# Design review of an antibody Fv against a MoaD/ThiS family protein

The target is a MoaD/ThiS family protein from Candidatus Verstraetearchaeota.

Target sequence: MRVKVSYLSILRDATGVKEEEIQLEEGSTVEDLIGFLIEKYGEKVRRLLTDSEIEQGIMITLDGVLLSKADMKNPISDGSEVLIGLPPFGG

Starting Fv, numbered sequentially along each chain: VH: DVKLQESGGGLVQPGGSLKLSCAASGFTVSKNIMSWVRQTPEKRLEWVAYIASGSGGTYYPDTVKGRFTISRDNAKNTLYLQMNSLKEDTAMYYCARLAFSIEIKIALDVWGAGTTVTVSS VL: DIQMTQSPSSLSASLGGKVTITCKASQDVSDEVAWYQHKPGKGPRLLIHYASNLAPGIPSRFSGSGSGRDYSFSISNLEPEDIATYYCLQLFNGATFGGGTKLEIK

A model of the two together, with the target as the first chain:
């Protein structure tokens, strides 16, 4: 299944692209997408997506809906659009 | 149609307190990042608070940290700004929604018309 | 804290003309810049997001460009309804508005 992913903030710099289309296995979750991105882009992206010292966390929208931490196991649909970035919160 | 409407502004003495409200319609406040922004008498716009979606961490600039508290009532779909120890805080106060989506990458996309707070003795 | 230096602070132009307003960020803000129109008695109106993307429902005579630290906003074919104050905003870290540009049409 195909998923369109767009990047903001320092995540855009780490991936080197504004957006891309990613192929995932049928039934993949948001958590699976995160794992794919870490494998594809390596340590720089891994630290941004998993750094527990970033209290604000990563913002993710799936089909226009801003996700909570509880939503990471939510399935992704074919043709879904995902936006990932860091929040503009101070600090 | 999405709309925001502020209320609760008024005249208050230095050191006083005031609580602003922002009623939202056409979208769910708790599913969005919400903010307060003020315009000073000098016509400068300043961010004063954010509240994250969901369980909702709150964030403030140093100028208001410890004095202002952003909150929401999900049942009423309403955002609040509690302002304490008021001093150089005279401004028009706006609530605004932070868009974060493919359609609008990142911006304060929906604003209210504002409510005036005047701090004077 | 990221500063946004907006220029000019005011300008006057003729109907049908074109104006350009600039904002310079104190550091790279990765295109996370928006532009707003503000009229008395109303809330700010989003015109441009992500440096160059036209907001929904906004006429194409409004445009934005730039990258890194340097961003520009233009209005072509000026109309009487464009009399307003315009602001840039960075949302890369915190939120910082430019000082505003008051537009008058003569």
């Amino acid at each position: 299944m195909r998923v369109k992913v767009s990047y903001l903030s320092i995540l855009r710099d780490a991936t080197g692209v504004k957006e891309e289309e990613i192929q995932l296995e049928e039934g993949s979750t948001v958590e699976d997408l995160i794992g794919f991105l870490i494998e594809k882009y390596g340590e720089k992206v891994r630290r941004l997506l998993t750094d527990s010292e970033i209290e604000q966390g990563i913002m993710i929208t799936l089909d226009g809906v801003l996700l909570s931490k509880a939503d990471m196991k939510n399935p992704i649909s074919d043709g879904s659009e995902v936006l990932i970035g860091l929040p503009p919160f101070g600090g | 149609d999405v709309k925001l409407q502020e209320s609760g502004g008024g005249l208050v003495q230095p050191g006083g307190s005031l609580k602003l409200s922002c009623a939202a319609s056409g979208f769910t406040v708790s599913k969005n990042i919400m903010s307060w922004v003020r315009q000073t008498p000098e016509k400068r716009l300043e961010w004063v608070a954010y509240i994250a979606s969901g369980s909702g961490g709150t964030y403030y600039p140093d100028t208001v940290k410890g004095r202002f508290t952003i909150s929401r009532d999900n049942a009423k779909n309403t955002l609040y700004l509690q302002m304490n120890s008021l001093k150089e805080d005279t401004a028009m106060y706006y609530c605004a929604r932070l868009a974060f989506s493919i359609e609008i990458k990142i911006a304060l996309d929906v604003w209210g018309a504002g409510t005036t707070v005047t701090v004077s003795s | 804290d990221i500063q946004m230096t907006q220029s000019p602070s005011s300008l006057s132009a003729s109907l049908g003309g074109k104006v350009t307003i600039t904002c310079k960020a104190s550091q790279d803000v990765s295109d996370e810049v928006a532009w707003y129109q503000h009229k008395p008695g109303k809330g700010p109106r989003l015109l441009i997001h992500y440096a160059s993307n036209l907001a929904p429902g906004i006429p194409s005579r409004f445009s934005g460009s730039g990258s890194g630290r340097d961003y520009s906003f233009s209005i072509s074919n000026l109309e009487p309804e464009d009399i307003a104050t315009y602001y840039c905003l960075q949302l890369f870290n915190g939120a910082t508005f430019g000082g505003g540009t008051k537009l008058e049409i003569k």

All structures and binding effects described here come from computational prediction, not from experiment.

1. VH Phe100 to Ser is combined with VH Lys105 to Phe. Predicted affinity decreases sharply, and the starting design remains the baseline. In CDR-H3, VH Phe100 rests on a largely hydrophobic patch formed by target Leu8, Met59, Ile60, Thr61, Leu83, Ile84 and Gly85, while VH Lys105 only grazes target Ser6, Leu8 and Leu83. The variant cannot be placed reliably on the target. Trading the ring for a small polar group is a likely cause, but the two edits are not separated.

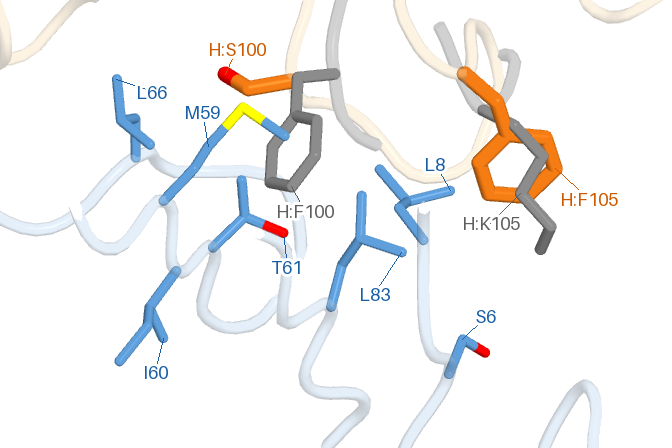
VH Phe100 to Ser and VH Lys105 to Phe near target Leu8, Met59 and Leu83, with old side chains in gray, new ones in orange and target residues in blue. Throughout, dashed lines are the polar contacts of just the one model drawn; a bond that most other predictions lack is treated as absent in the text.

2. VH Ile102 to Val is combined with VL Asp31 to Glu. Computed binding goes up, and both edits enter the baseline. VH Ile102 in CDR-H3 lies against target Glu81, whereas the smaller valine just brushes target Glu81 and Leu83. In CDR-L1, VL Asp31 pairs with target Arg12, and the longer glutamate forms its salt bridge with target Lys18 instead. Target Arg12 loses its hydrogen bond with VL Tyr50 but gains one with VL Ser30, plus a salt bridge with VL Asp28. This wider polar network may explain the gain, though neither edit can be credited alone.

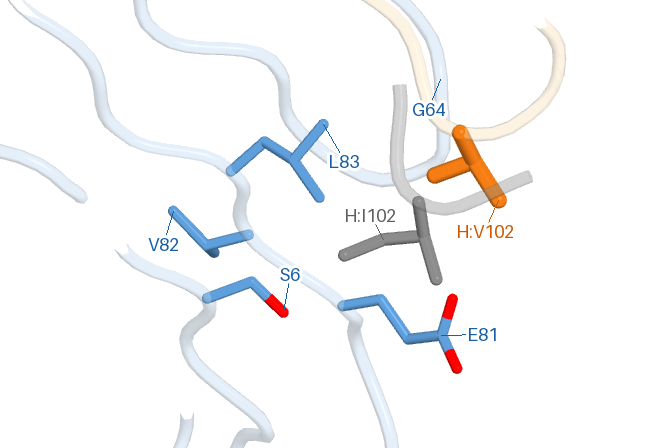
VH Ile102 to Val beside target Glu81 and Leu83.

3. VH Tyr50 to Val is paired with VL Glu32 to Tyr. Computed binding goes down steeply, so neither is kept. In the baseline, VH Tyr50 of CDR-H2 sits against target Pro87 and Pro88, and VL Glu32 of CDR-L1 touches target Leu8 and hydrogen-bonds to the backbone of target Ser9. No dependable arrangement emerges for the variant, and the damage could come from either site or both.

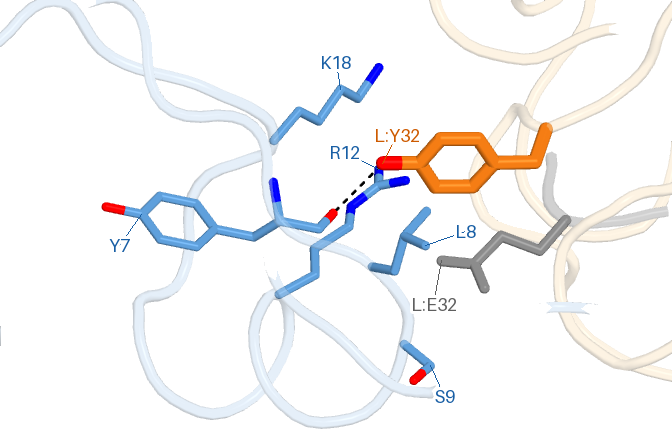
VL Glu32 to Tyr near target Leu8, Ser9 and Arg12.

4. VH Phe100 to Thr is the only edit. The decrease in predicted affinity is large, and the baseline stands. The position of the Fv is again uncertain, so there are no new contacts to read. Threonine is probably too short and polar to cover the patch around target Met59 and Leu83, which suggests that the phenyl ring anchors the complex.

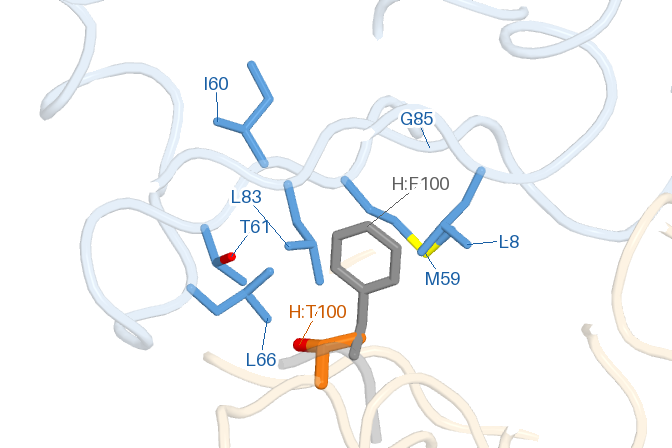
VH Phe100 to Thr, laid onto the baseline's pose, among target Leu8, Met59, Thr61 and Leu83.

5. VH Tyr50 to Val is now made alone. Predicted affinity decreases greatly, and tyrosine stays. Valine touches target Phe89 in place of target Pro87 and Pro88. Farther away, VL Glu31 switches from target Lys18 to target Arg12, and VL Asp28 loses its salt bridge. Aromatic rings stack well on prolines, and a small branched side chain seems unable to substitute.

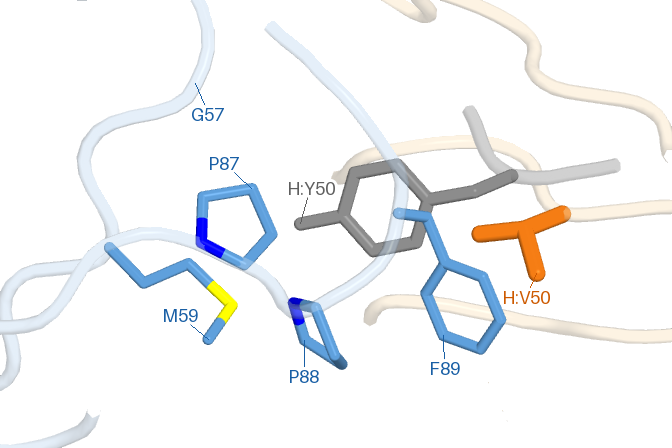
VH Tyr50 to Val beside target Pro87, Pro88 and Phe89.

6. VL Glu31 to Lys reverses a charge in CDR-L1. Computed binding goes down by a wide margin, and the edit is dropped. The salt bridge with target Lys18 disappears, and the new lysine finds no lasting partner. VL Asp28 and VL Ser30 also release target Arg12, although VL Tyr50 regains its bond to it. A positive charge is probably unwelcome beside these basic target residues.

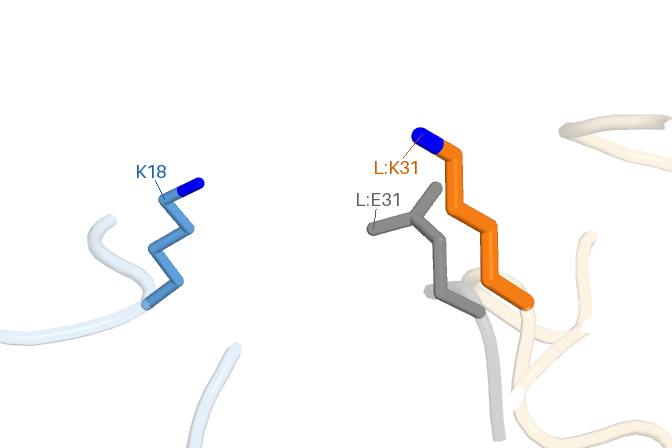
VL Glu31 to Lys near target Lys18.

7. VL Phe92 to Tyr adds a hydroxyl in CDR-L3. Predicted affinity increases, making this variant the baseline. Both rings lie against target Ser9 and Ile10, but tyrosine hydrogen-bonds to target Asp13, which phenylalanine merely touches. A backbone hydrogen bond with target Ile10 and the VL Asp28 salt bridge are lost, while new packing appears at target Leu8, Arg12 and Glu53. Giving the carboxylate of target Asp13 a donor plausibly helps outweigh the losses.

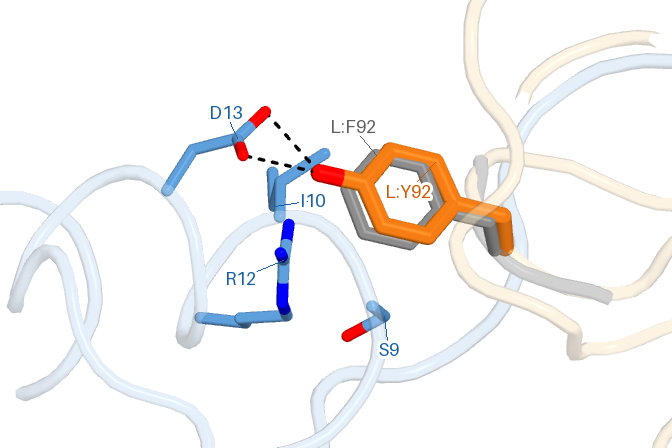
VL Phe92 to Tyr beside target Ser9, Ile10 and Asp13.

8. VH Tyr59 to Trp enlarges a ring in CDR-H2. Computed binding goes down, leaving the baseline as it is. Tyrosine hydrogen-bonds to the backbone of target Glu53 and Gly57. Tryptophan still lies against target Gly57, Pro87 and Phe89 but makes neither bond, and the backbone link between VH Gly57 and target Gln56 also goes. Extra aromatic surface apparently cannot replace these polar contacts.

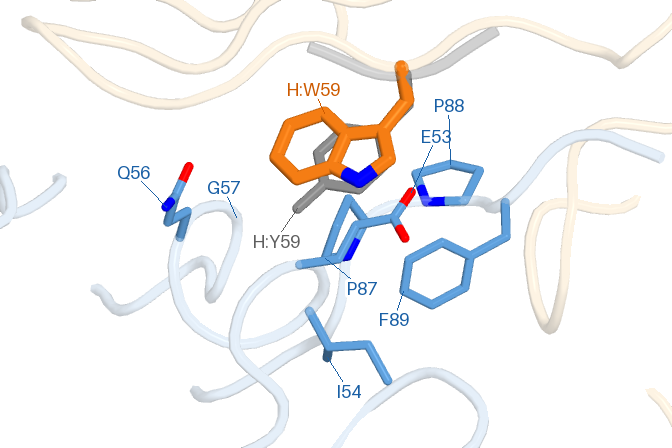
VH Tyr59 to Trp among target Glu53, Gln56, Gly57, Pro87 and Phe89.

9. VL Tyr92 to Leu puts an aliphatic side chain in CDR-L3. Predicted affinity decreases, and leucine is not carried forward. It cannot hydrogen-bond to target Asp13 and only skims target Ser9, Pro87 and Pro88. The Fv also moves on the target, and CDR-H2 loses contacts with target Glu53 and Gln56. A flat ring at this position may help hold the whole binder in register.

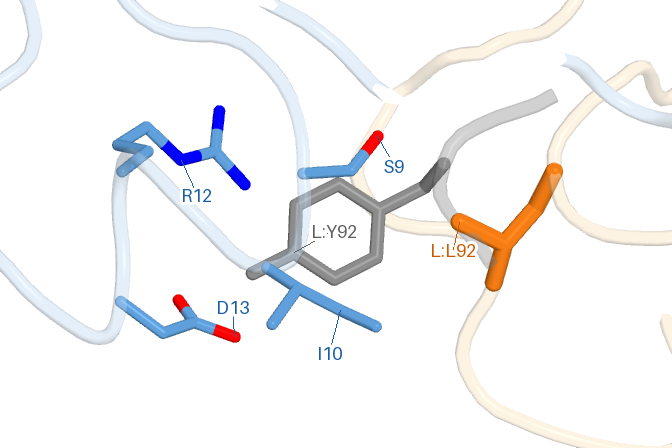
VL Tyr92 to Leu near target Ser9, Ile10 and Asp13.

10. VH Ile33 to Tyr is made in CDR-H1. Computed binding goes down sharply, so isoleucine is retained. Tyrosine keeps the contacts with target Met59 and Leu66 and adds hydrogen bonds to the backbone of target Gly57 and Ile58. However, VH Gly57 loses its bond with target Gln56, and VH Tyr59 no longer packs against target Gly57 and Pro87. The larger residue may crowd CDR-H2, costing more than its new bonds return.

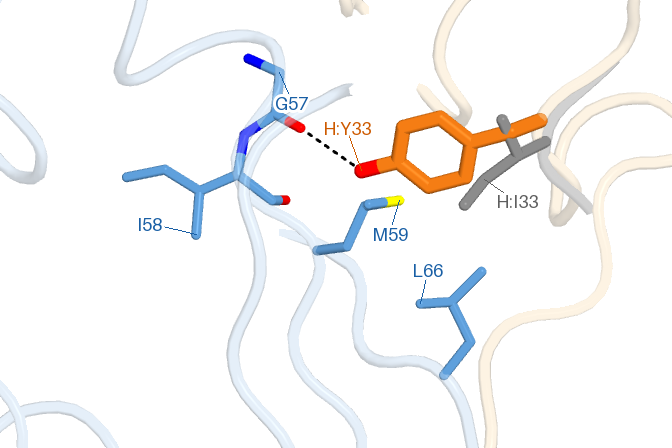
VH Ile33 to Tyr beside target Gly57, Ile58, Met59 and Leu66.

11. VH Phe100 to Leu exchanges one hydrophobic residue for another. Predicted affinity decreases steeply, and the baseline is unchanged. Leucine reaches target Met59, Thr61 and Leu83 but misses target Leu8, Ile60, Ile84 and Gly85, and CDR-H2 loses hydrogen bonds to the target backbone. Together with the threonine result, this suggests that the patch needs the breadth of a ring as well as a nonpolar surface.

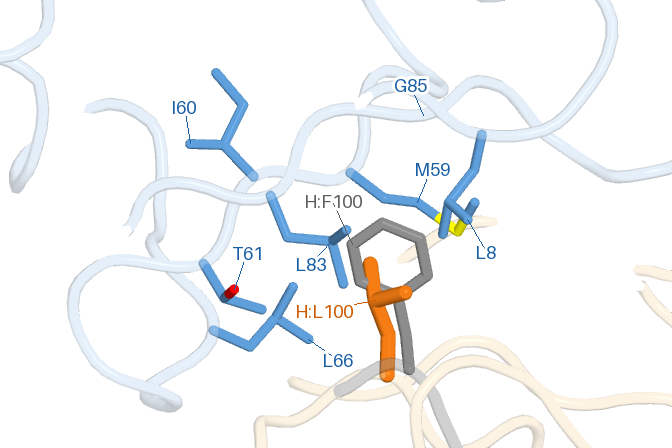
VH Phe100 to Leu among target Leu8, Met59, Thr61, Leu83 and Gly85.

12. VL Tyr92 to His places a smaller ring in CDR-L3. Computed binding goes up, and histidine joins the baseline. It keeps the contact with target Ser9 and the hydrogen bond to target Asp13, against which it now also rests. At target Ile10, packing gives way to the backbone hydrogen bond seen with phenylalanine. The compact polar ring may do better because it allows both bonds at once.

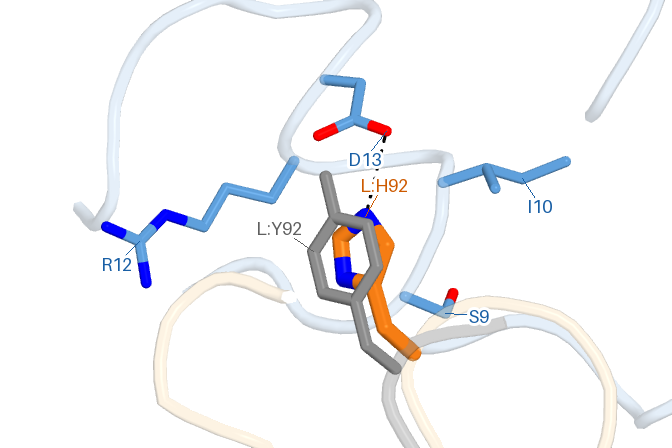
VL Tyr92 to His beside target Ser9, Ile10 and Asp13.

13. VL Asn93 to Ile alters the neighbouring CDR-L3 position. A large decrease in predicted affinity follows, and asparagine stays. Both side chains touch target Ile10, so the local contacts do not explain the result. Elsewhere, VH Trp47 moves from target Pro88 to target Phe89 and VH Tyr59 loses hold of target Glu53, which hints at an indirect effect.

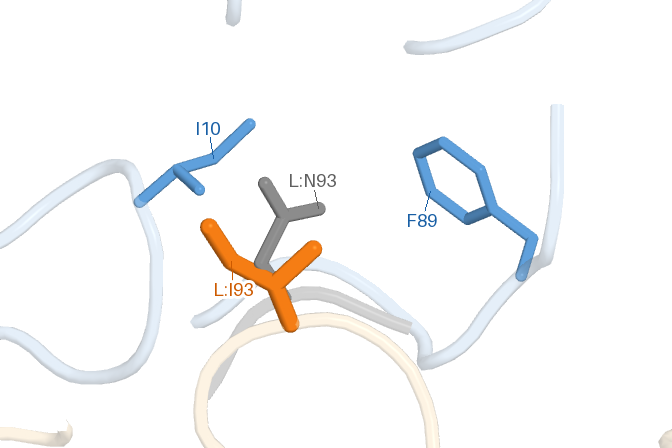
VL Asn93 to Ile near target Ile10 and Phe89.

14. VH Asn32 to His is paired with VL Glu32 to Leu. Computed binding goes down greatly, and both edits are discarded. VH Asn32 in CDR-H1 lightly brushes target Leu66, while histidine makes no persistent contact. VL Leu32 still touches target Leu8 but lacks the carboxylate to bond with the backbone of target Ser9. The Fv settles differently, with VH Tyr50 leaving target Pro87 and Pro88 for target Phe89. Either edit could be responsible.

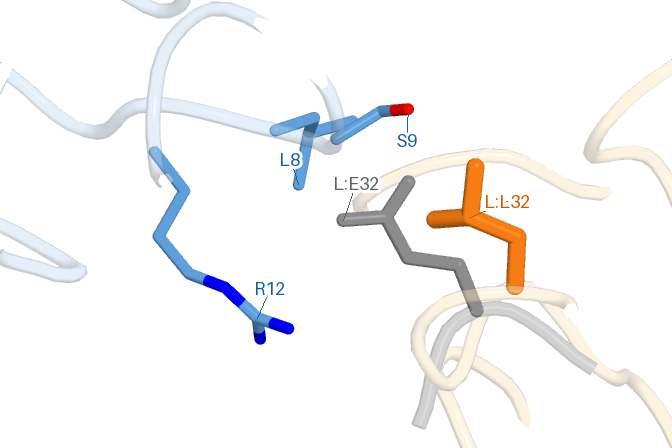
VL Glu32 to Leu beside target Leu8, Ser9 and Arg12.

15. VH Asn32 to His is made by itself. Predicted affinity decreases sharply, and the baseline holds. Losing a faint touch on target Leu66 hardly accounts for so large an effect. VH Ile33 also leaves that leucine, and VH Tyr59 leaves target Glu53, so the asparagine may support the shape of its loop. Since this edit is harmful alone, the separate cost of VL Glu32 to Leu remains unknown.

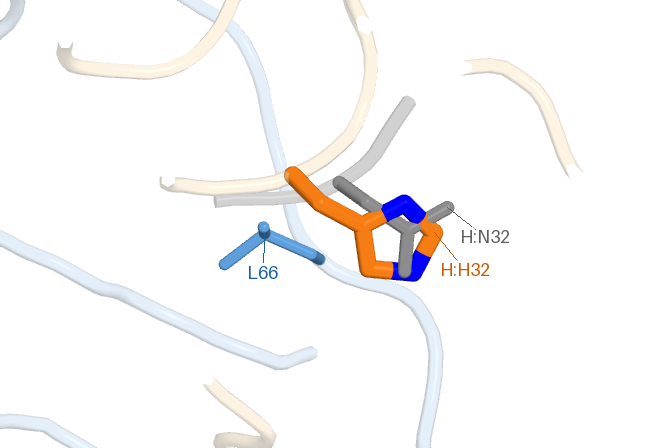
VH Asn32 to His near target Leu66.

16. VH Glu103 to Arg reverses a charge in CDR-H3. Computed binding is essentially unchanged, and the baseline keeps glutamate. Neither side chain engages the target consistently, which probably explains why the charge matters little. VH Trp47 loses its contact with target Pro88 at no evident cost.

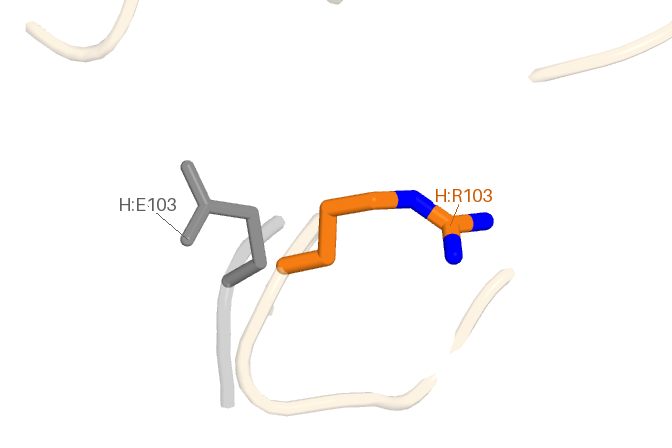
VH Glu103 to Arg, with no target residue close enough to be drawn.

The best design is variant 12, which differs from the start by VH Ile102 to Val, VL Asp31 to Glu and VL Phe92 to His. Its predicted affinity is far higher than that of the starting design, and its interface is modelled with confidence.

Final sequence: VH: DVKLQESGGGLVQPGGSLKLSCAASGFTVSKNIMSWVRQTPEKRLEWVAYIASGSGGTYYPDTVKGRFTISRDNAKNTLYLQMNSLKEDTAMYYCARLAFSVEIKIALDVWGAGTTVTVSS VL: DIQMTQSPSSLSASLGGKVTITCKASQDVSEEVAWYQHKPGKGPRLLIHYASNLAPGIPSRFSGSGSGRDYSFSISNLEPEDIATYYCLQLHNGATFGGGTKLEIK

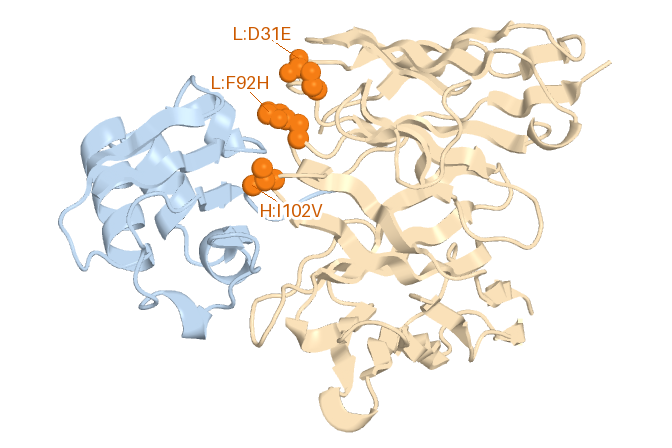
The whole final complex, with the target in pale blue, the binder in pale orange and the side chains that differ from the start as orange spheres.

In VH, the predictions favor aromatic side chains fitted to distinct target surfaces. VH Phe100 covers the patch around target Leu8, Met59 and Leu83, VH Tyr50 lies against target Pro87 and Pro88, and VH Tyr59 hydrogen-bonds to the backbone of target Glu53, Ile54 and Gly57. Beside them, a medium-sized hydrophobic residue, VH Ile33, suits target Met59 and Leu66.

In VL, they favor polar partners. Position 31 prefers an acid near target Arg12 and Lys18, and in the final model VL Glu31 pairs with the arginine. Position 92 does best with histidine, a small ring that bonds to target Asp13 while its backbone meets that of target Ile10. VL Glu32 bonds to the backbone of target Ser9 and seems worth keeping, although no variant edits it alone.

The predictions argue against smaller, non-aromatic residues at VH 50, VH 100 and VL 92, bulkier ones at VH 33 and VH 59, and a positive charge at VL 31. They also favor leaving VH Asn32 and VL Asn93 in place, since a residue with little direct contact can still be costly to change.